Side chains at the interface of a minibinder and SecB

A tryptophan on a helix, near an exposed strand and a loop rich in nonpolar residues, marks this site on Acinetobacter SecB, a chaperone of protein export. Every structure and binding outcome here comes from a predictive model, and none is measured.

Target sequence: MSKISHNLQSAISNLEIKNIFINSSVAQHLGGDPLLSDYEEASINLKHRVKKSVVLSDAEDKARLVRIYIDFGVEWKESQSHELLSNIDVEYVLEYSLKKDLPQECIDEFALKNSTIHVWPYWREYLSSICERLNLPKLMLPTMQLTHHSRKADK

Starting binder, 74 residues: MRYTYIIRDRGQEVVESVDLPDDVDPDQVGLEMLIAYYQAVDRADKPGEKRRIHLRVIRESGSVKLEVTIDLLN

This is the structural model for those sequences.
């Protein structure tokens, strides 16, 4: 079980997810062809970046929202040559309401440690859907666990 | 069938060999191990640090069945 810092606990208590949307996306074939290339044997490179956290304030300069920007991507590379066959990249924006003002370092720690679990189901569904649209084999990412309360088998 | 799962992270390896029933997808098992490992990684790394976590699923023959990397950028 991971220790939760005071900063992280403060952010968890005061940030509430309100919206998730895509800011940008690219999905394309590059050196690959879904008919001719061997995507089943391709090497897969997943990409994940917690890019930035932005605080939005109202007209009284009172902090009201936090936007966290998260990039995901996948690259398929030919197994022998490592030629880039296809890629999918997406940037999500997660919008949270703030219950009270927080130091930026608290928000940044939350973005790094907690925000991904909120957007992960969206990425899982998006990736699966876009693989189908690109005529690629389905890539179904597993779920993430909420904290280390874990799915340990009960007796 | 027996599969060997290797997760490499910053020069460290976690190795596990597992006998799986024929109706269990070994690639899905490997992805589950990788994502669980990745979720447990302490992401208090400094801004701008890069981290690469590498999974290999190895058949009993020694051949690689699946190779997946995750690049983490902060």
């Amino acid at each position: 079980m991971s220790k939760i810092s005071h900063n992280l606990q403060s952010a968890i208590s005061n940030l509430e997810i309100k919206n998730i949307f895509i800011n940008s996306s690219v999905a394309q074939h590059l050196g690959g062809d879904p008919l001719l290339s061997d995507y089943e044997e391709a090497s897969i490179n997943l990409k994940h970046r917690v890019k930035k956290s932005v605080v939005l304030s109202d007209a009284e300069d009172k902090a009201r929202l936090v936007r966290i920007y998260i990039d995901f991507g996948v690259e398929w590379k030919e197994s022998q040559s490592h030629e880039l066959l296809s890629n999918i990249d997406v940037e999500y924006v997660l919008e949270y309401s703030l219950k009270k003002d927080l130091p930026q370092e608290c928000i940044d720690e939350f973005a790094l440690k907690n925000s991904t679990i909120h957007v992960w189901p969206y990425w899982r569904e998006y990736l699966s859907s876009i693989c189908e649209r690109l005529n690629l084999p389905k890539l179904m990412l597993p779920t993430m666990q909420l904290t280390h309360h874990s799915r340990k088998a009960d007796k | 069938m027996r599969y060997t799962y290797i997760i490499r992270d910053r020069g460290q390896e976690v190795v596990e060999s597992v006998d799986l029933p024929d109706d269990v997808d070994p690639d899905q098992v490997g992805l589950e191990m990788l994502i669980a490992y990745y979720q447990a990684v302490d992401r208090a790394d400094k801004p701008g640090e890069k981290r690469r976590i590498h999974l290999r699923v190895i058949r009993e023959s020694g051949s690689v069945k699946l190779e997946v990397t995750i690049d983490l950028l902060n």

The binder's first helix lies against that tryptophan, W120, and the target loop around P142 and M144. Its fourth strand pairs with target residues I44 to H48. All substitutions are in the binder, and each mutant is compared with the baseline, the best design so far.

What do Q28E in the helix and L73R near the C-terminus do together?

Prediction: Binding is expected to weaken. Position 28 loses its hydrogen bond to the target's M140 backbone, while R73 keeps its backbone pairing but brings positive charge beside target R49. Either could be responsible.

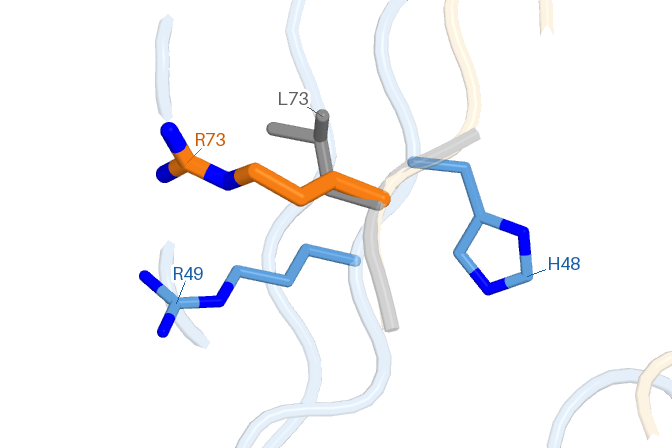
L73R near target H48 and R49, with the old side chain gray, the new one orange and target residues blue. The close-ups each come from a single predicted structure, whose polar contacts are dashed; some don't hold up in repeat predictions, and the text doesn't count them.

How does L31W in the helix fare?

Prediction: It is superior by the score and becomes the baseline. Leucine touches only target P142, whereas tryptophan also reaches I44, L46, L139 and L141. Filling this nonpolar space between strand and loop probably outweighs the loss of binder Q28's hydrogen bond.

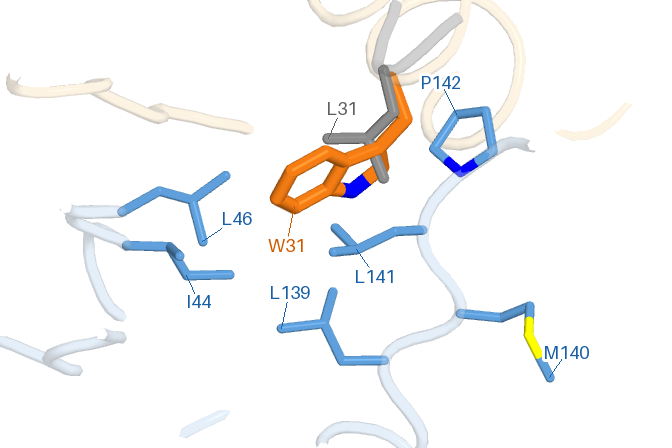
L31W with target I44, L46 and L139 to P142.

What about I35A, one helical turn along?

Prediction: Modelled binding is greatly reduced. Isoleucine rests against target W120 and P142, while alanine reaches only P142, probably leaving a gap in the interface.

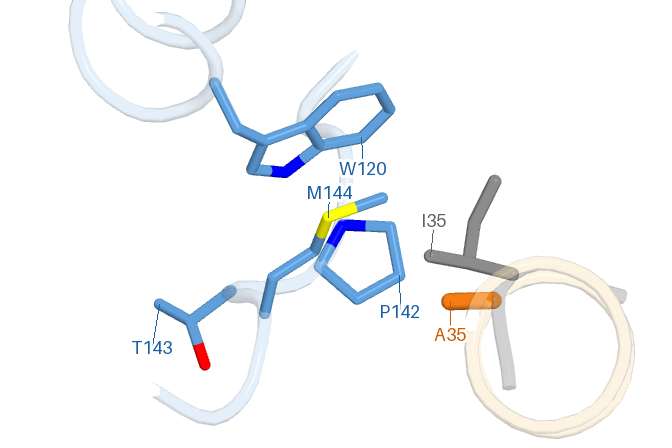
I35A with target W120 and P142 to M144.

What follows from Q39H in the helix with D71A in the strand?

Prediction: A much weaker binder is expected. Q39's hydrogen bond to the target's Q145 backbone disappears, as does D71's to target N45, although strand pairing survives. Binder R43 also lets go of target H48. The two substitutions' costs cannot be separated.

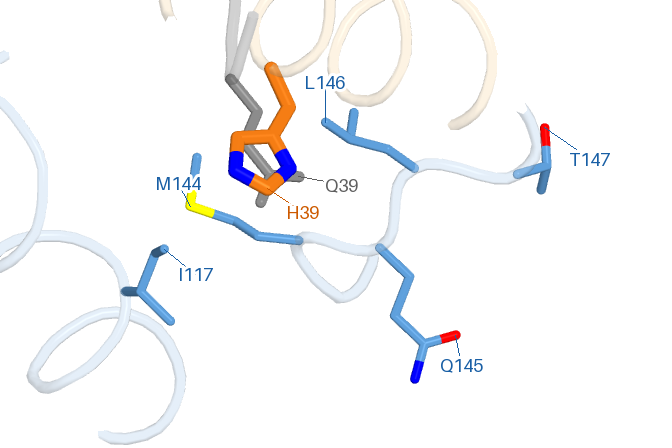
Q39H with target I117 and M144 to T147.

How does the strand respond to E67I and V68S?

Prediction: The mutant is far inferior by the score. I67 cannot hydrogen-bond to target S43, and S68 gives up valine's contact with target I44. A small polar group may suit that nonpolar surface poorly.

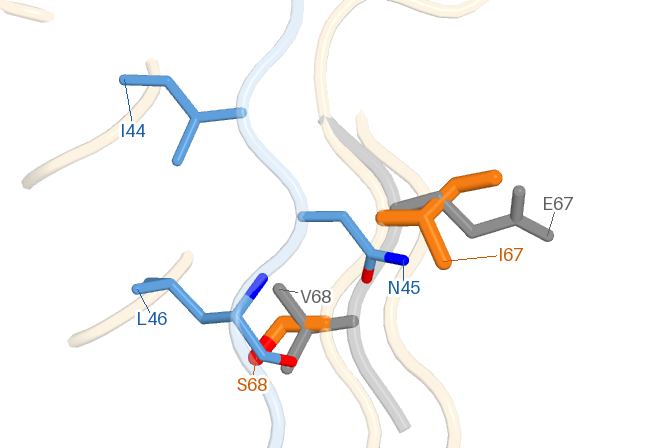
E67I and V68S by target I44 to L46, with the old binder overlaid on the new pose.

What if helix substitution R43N accompanies terminal N74V?

Prediction: The pair is predicted to impair binding. N43 loses arginine's hold on target H48 and L112, plausibly for lack of reach. V74 still meets L112, but binder L73 loses its backbone bond to target V50.

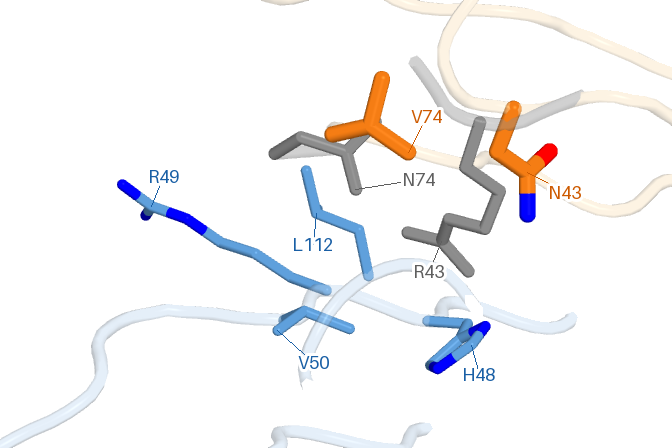
R43N and N74V with target H48 to V50 and L112.

And T69V in the strand, with N74M?

Prediction: Computed binding is reduced. Valine lacks the hydroxyl that bonds to target N45 and simply rests against it, while methionine only grazes target L112. Bonds to the target backbone, from binder R43 and L73, also go.

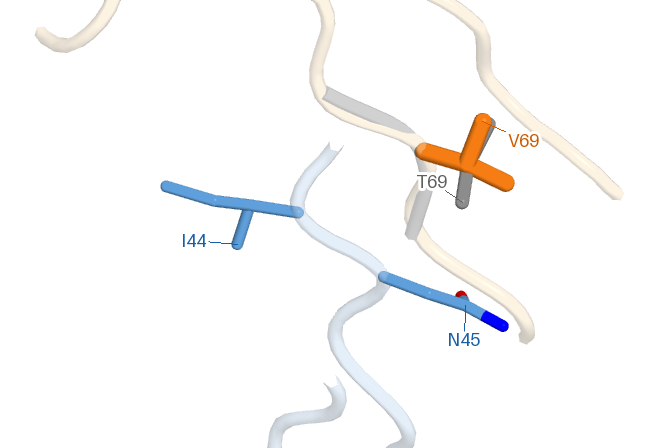
T69V with target I44 and N45.

What does D42W do in the helix?

Prediction: Modelled binding is essentially unchanged, so the baseline stays. Aspartate hardly reaches target K113; tryptophan contacts target H48, T116 and M144 and bonds to the L112 backbone. Binder R43 loses its contacts with H48, however, perhaps cancelling the gain.

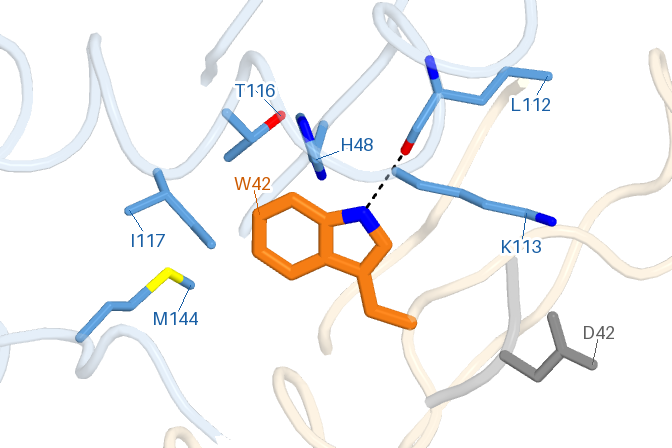
D42W by target H48, L112, K113, T116 and M144, with the old binder overlaid on the new pose.

How does I35T compare?

Prediction: It is about level by the score and is not kept. Threonine retains target P142 and exchanges W120 for M144. Set beside alanine, this suggests that branched bulk matters more here than touching W120 itself.

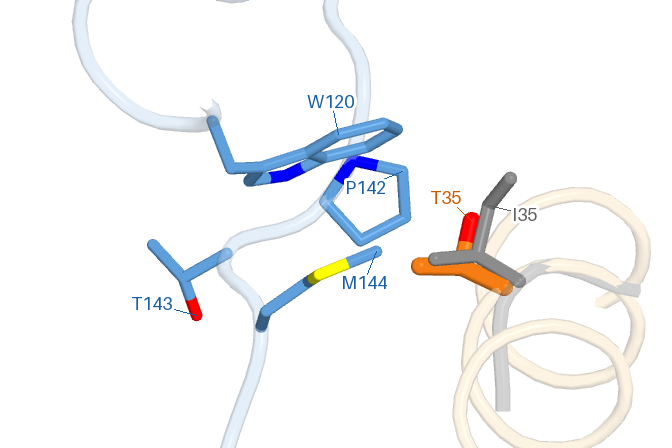
I35T with target W120 and P142 to M144.

What comes of R43V with D71Q?

Prediction: This is expected to be a weaker binder. Valine keeps target L112 but loses H48. Q71 preserves aspartate's hydrogen bonds, yet binder T69 and L73 lose theirs to target N45 and V50, respectively, so either substitution may contribute.

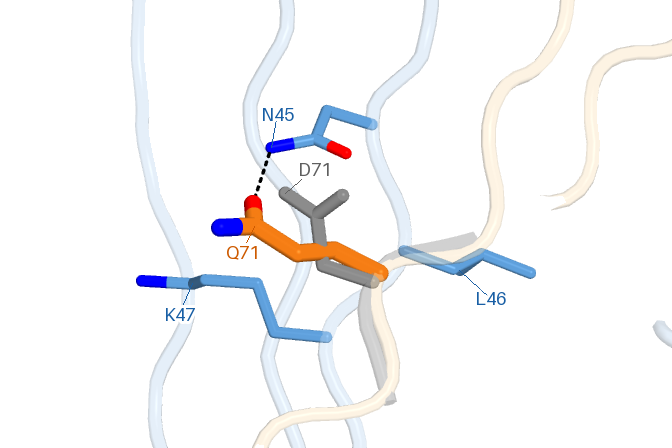
D71Q with target N45 to K47.

What happens when helix neighbours change together, as D42I and R43M?

Prediction: Computed binding is improved, and both enter the baseline. Isoleucine settles against target H48, K113 and T116, where aspartate offered little. Methionine leaves H48 and L112 for K113. Added nonpolar contact seems to more than repay arginine's lost hydrogen bonds.

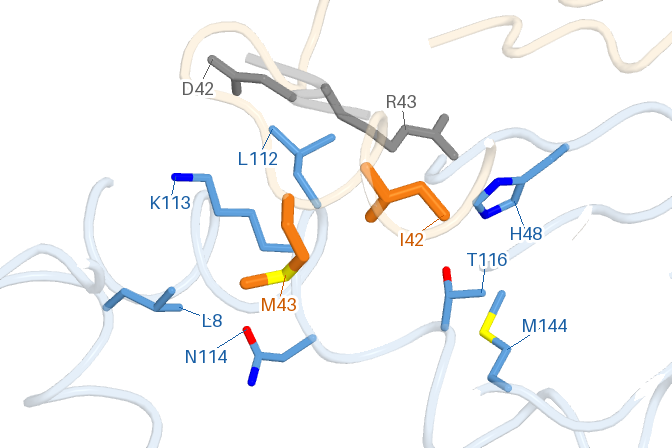
D42I and R43M by target H48, L112, K113 and T116, with the old binder overlaid on the new pose.

What of Y38F in the helix, with D45S in the following loop?

Prediction: The pair is predicted to improve binding and is carried forward. Phenylalanine keeps the ring against target H48, W120 and M144 without tyrosine's hydrogen bond to H48. Serine meets target L112, whereas aspartate had no stable partner. Lower polarity may help at either position.

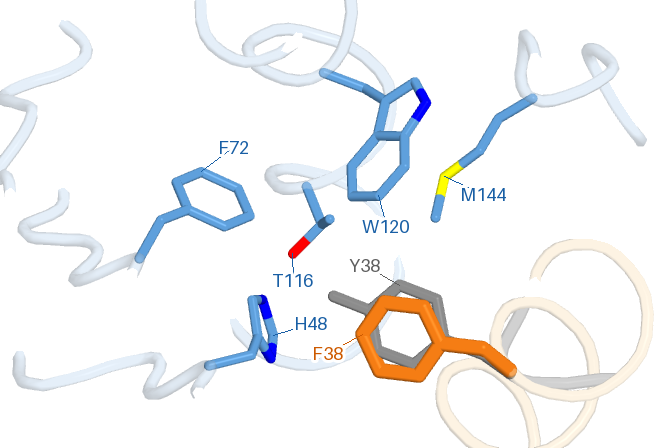
Y38F with target H48, F72, T116, W120 and M144.

Do the charges introduced by Q39E and M43R matter?

Prediction: Expected binding is about the same, and neither is kept. E39 stays on target M144 and trades the Q145 backbone bond for one to T147, a possibly even exchange. R43 only brushes target K113, which methionine lay against.

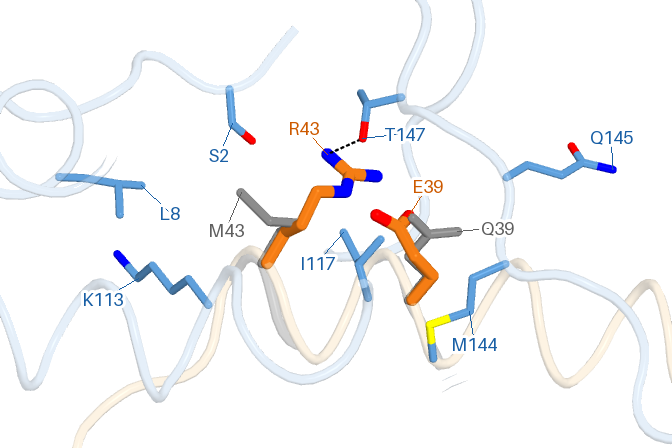
Q39E and M43R with target K113, M144, Q145 and T147.

What does Q28W do alongside loop substitution V64N?

Prediction: The mutant roughly ties by the score, leaving the baseline in place. Tryptophan turns glutamine's glancing contact into packing with target M140, L141 and P142, while position 64 still scarcely meets target E41. The contacts do not explain why no gain follows.

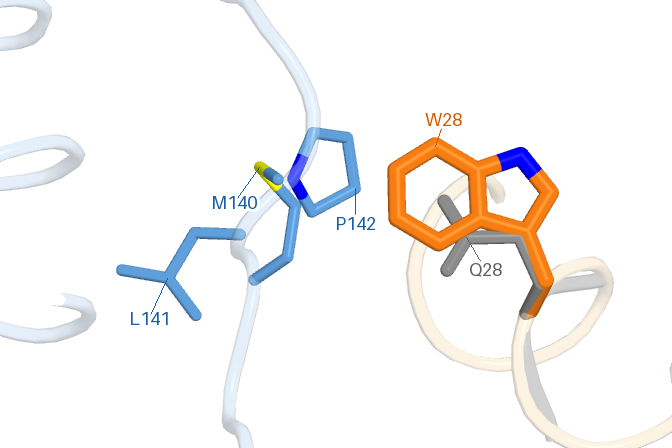
Q28W with target M140 to P142.

How do I35W and S45Y fare together?

Prediction: They are predicted to impair binding severely. W35 retains target W120, P142 and M144 and adds a bond to the T143 backbone; Y45 keeps target L112 and bonds to H48. Binder M43 loses target K113, but that hardly explains so large a drop. Crowding by either ring is possible.

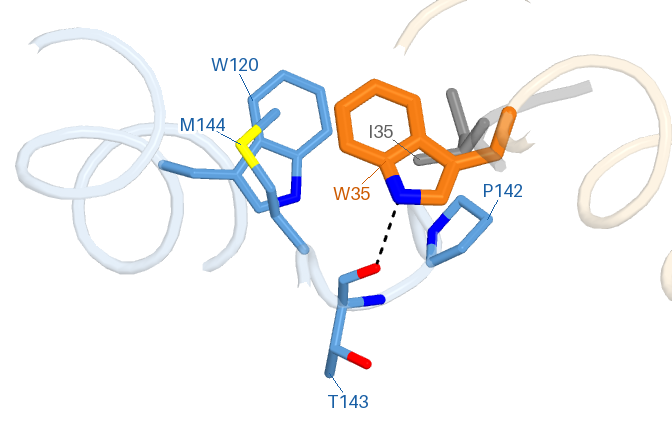
I35W with target W120 and P142 to M144.

What does M43R do alone?

Prediction: Modelled binding is effectively unchanged, and methionine stays. Arginine leaves target K113 to hydrogen-bond with H148 and the Q145 backbone. This tolerance hints that D42I supplied the earlier paired gain, though the surroundings have since changed.

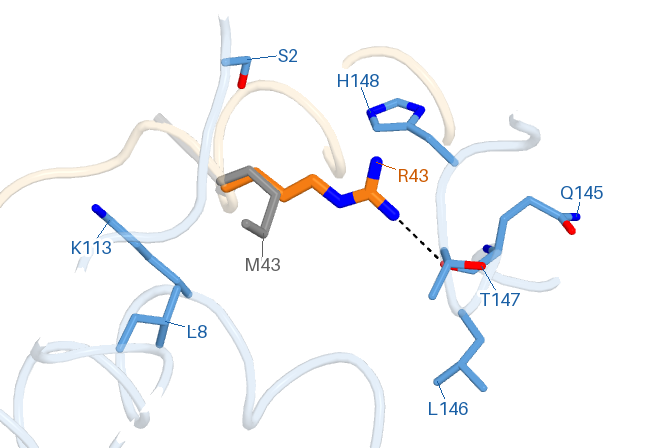
M43R with target K113 and Q145 to H148.

And E67I alone?

Prediction: It is comparable by the score and is not adopted. Packing against target S43 replaces the hydrogen bond, and backbone pairing with I44 persists. Although the baseline differs, this points to V68S as the likelier cause of the earlier large loss.

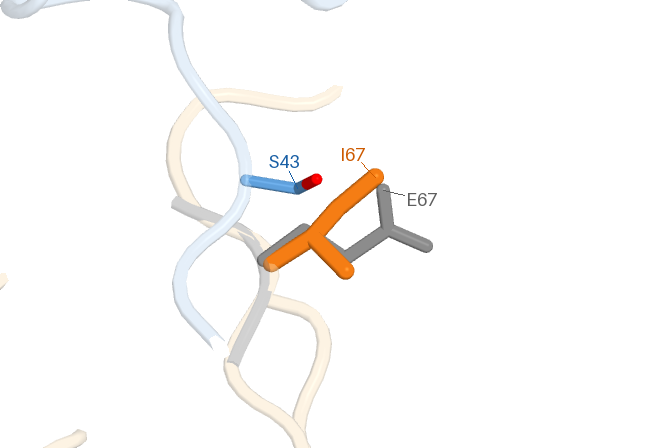
E67I with target S43.

What results from I42W with T69L?

Prediction: Computed binding is reduced. W42 keeps target T116, adds I117 and M144, and bonds to the L112 and K113 backbones, while L69 adds contact with target N45. Binder L73, however, loses target K47 and a backbone bond to R49. Extra bulk at either position may shift the fit.

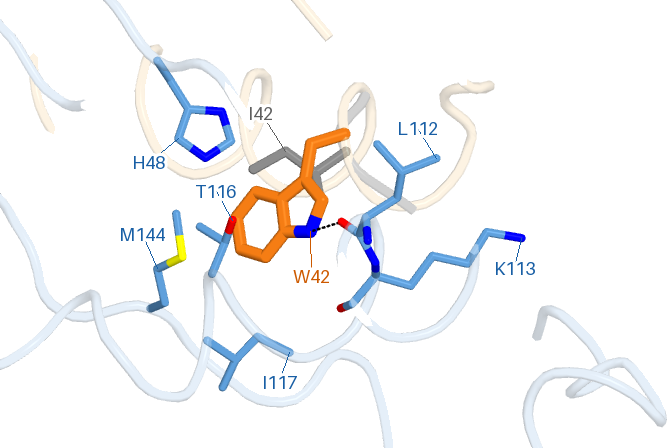
I42W with target H48, L112, K113, T116, I117 and M144.

How does E67M compare?

Prediction: No appreciable change in binding is expected, and glutamate stays. Like isoleucine, methionine lies against target S43 in place of the hydrogen bond and preserves pairing with I44, suggesting that the backbone matters most here.

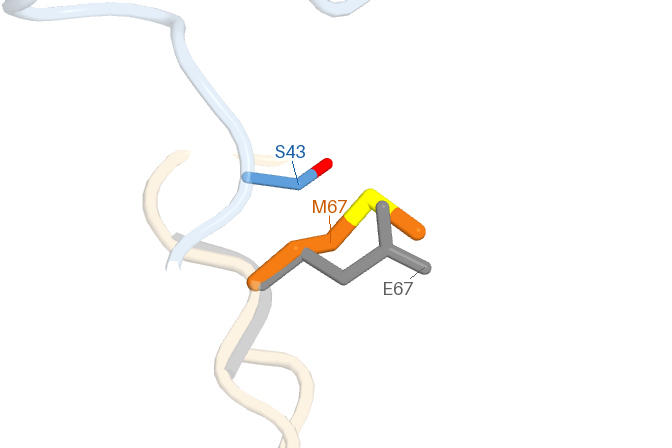
E67M with target S43.

The best design carries L31W, Y38F, D42I, R43M and D45S. It is expected to be a far stronger binder than the start, and its interface is modelled with confidence.

Final sequence: MRYTYIIRDRGQEVVESVDLPDDVDPDQVGWEMLIAYFQAVIMASKPGEKRRIHLRVIRESGSVKLEVTIDLLN

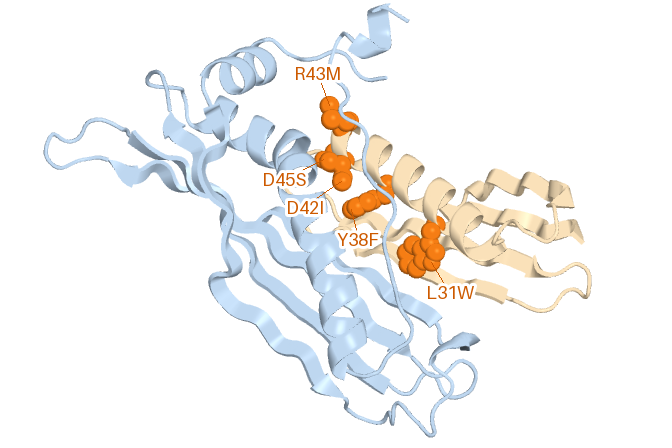
The final complex, with the target pale blue, the binder pale orange and side chains that differ from the start as orange spheres.

What, then, does this target want? The predictions favor a largely nonpolar helix face beside a paired strand. On the binder's helix, they favor tryptophan at 31 to bridge the target's strand and loop, and a medium, branched side chain at 35. Phenylalanine at 38, isoleucine at 42 and serine at loop position 45 are favored too, though each arrives in a pair. Position 39 accepts glutamine or glutamate, both hydrogen-bonding to the target loop, and 43 accepts the long chains of methionine or arginine.

Along the binder's strand, the favored designs keep backbone pairing at 67, 69, 71 and 73, nonpolar residues at 68 and 70 against target I44 and L46, and a hydrogen-bonding partner for target N45 at 71. The side chain at 67 can vary. The predictions argue against alanine at 35 and, less certainly because the evidence is paired, against serine at 68, positive charge beside target R49, large rings at both 35 and 45, and losing the side-chain hydrogen bonds at 39 and 71 together.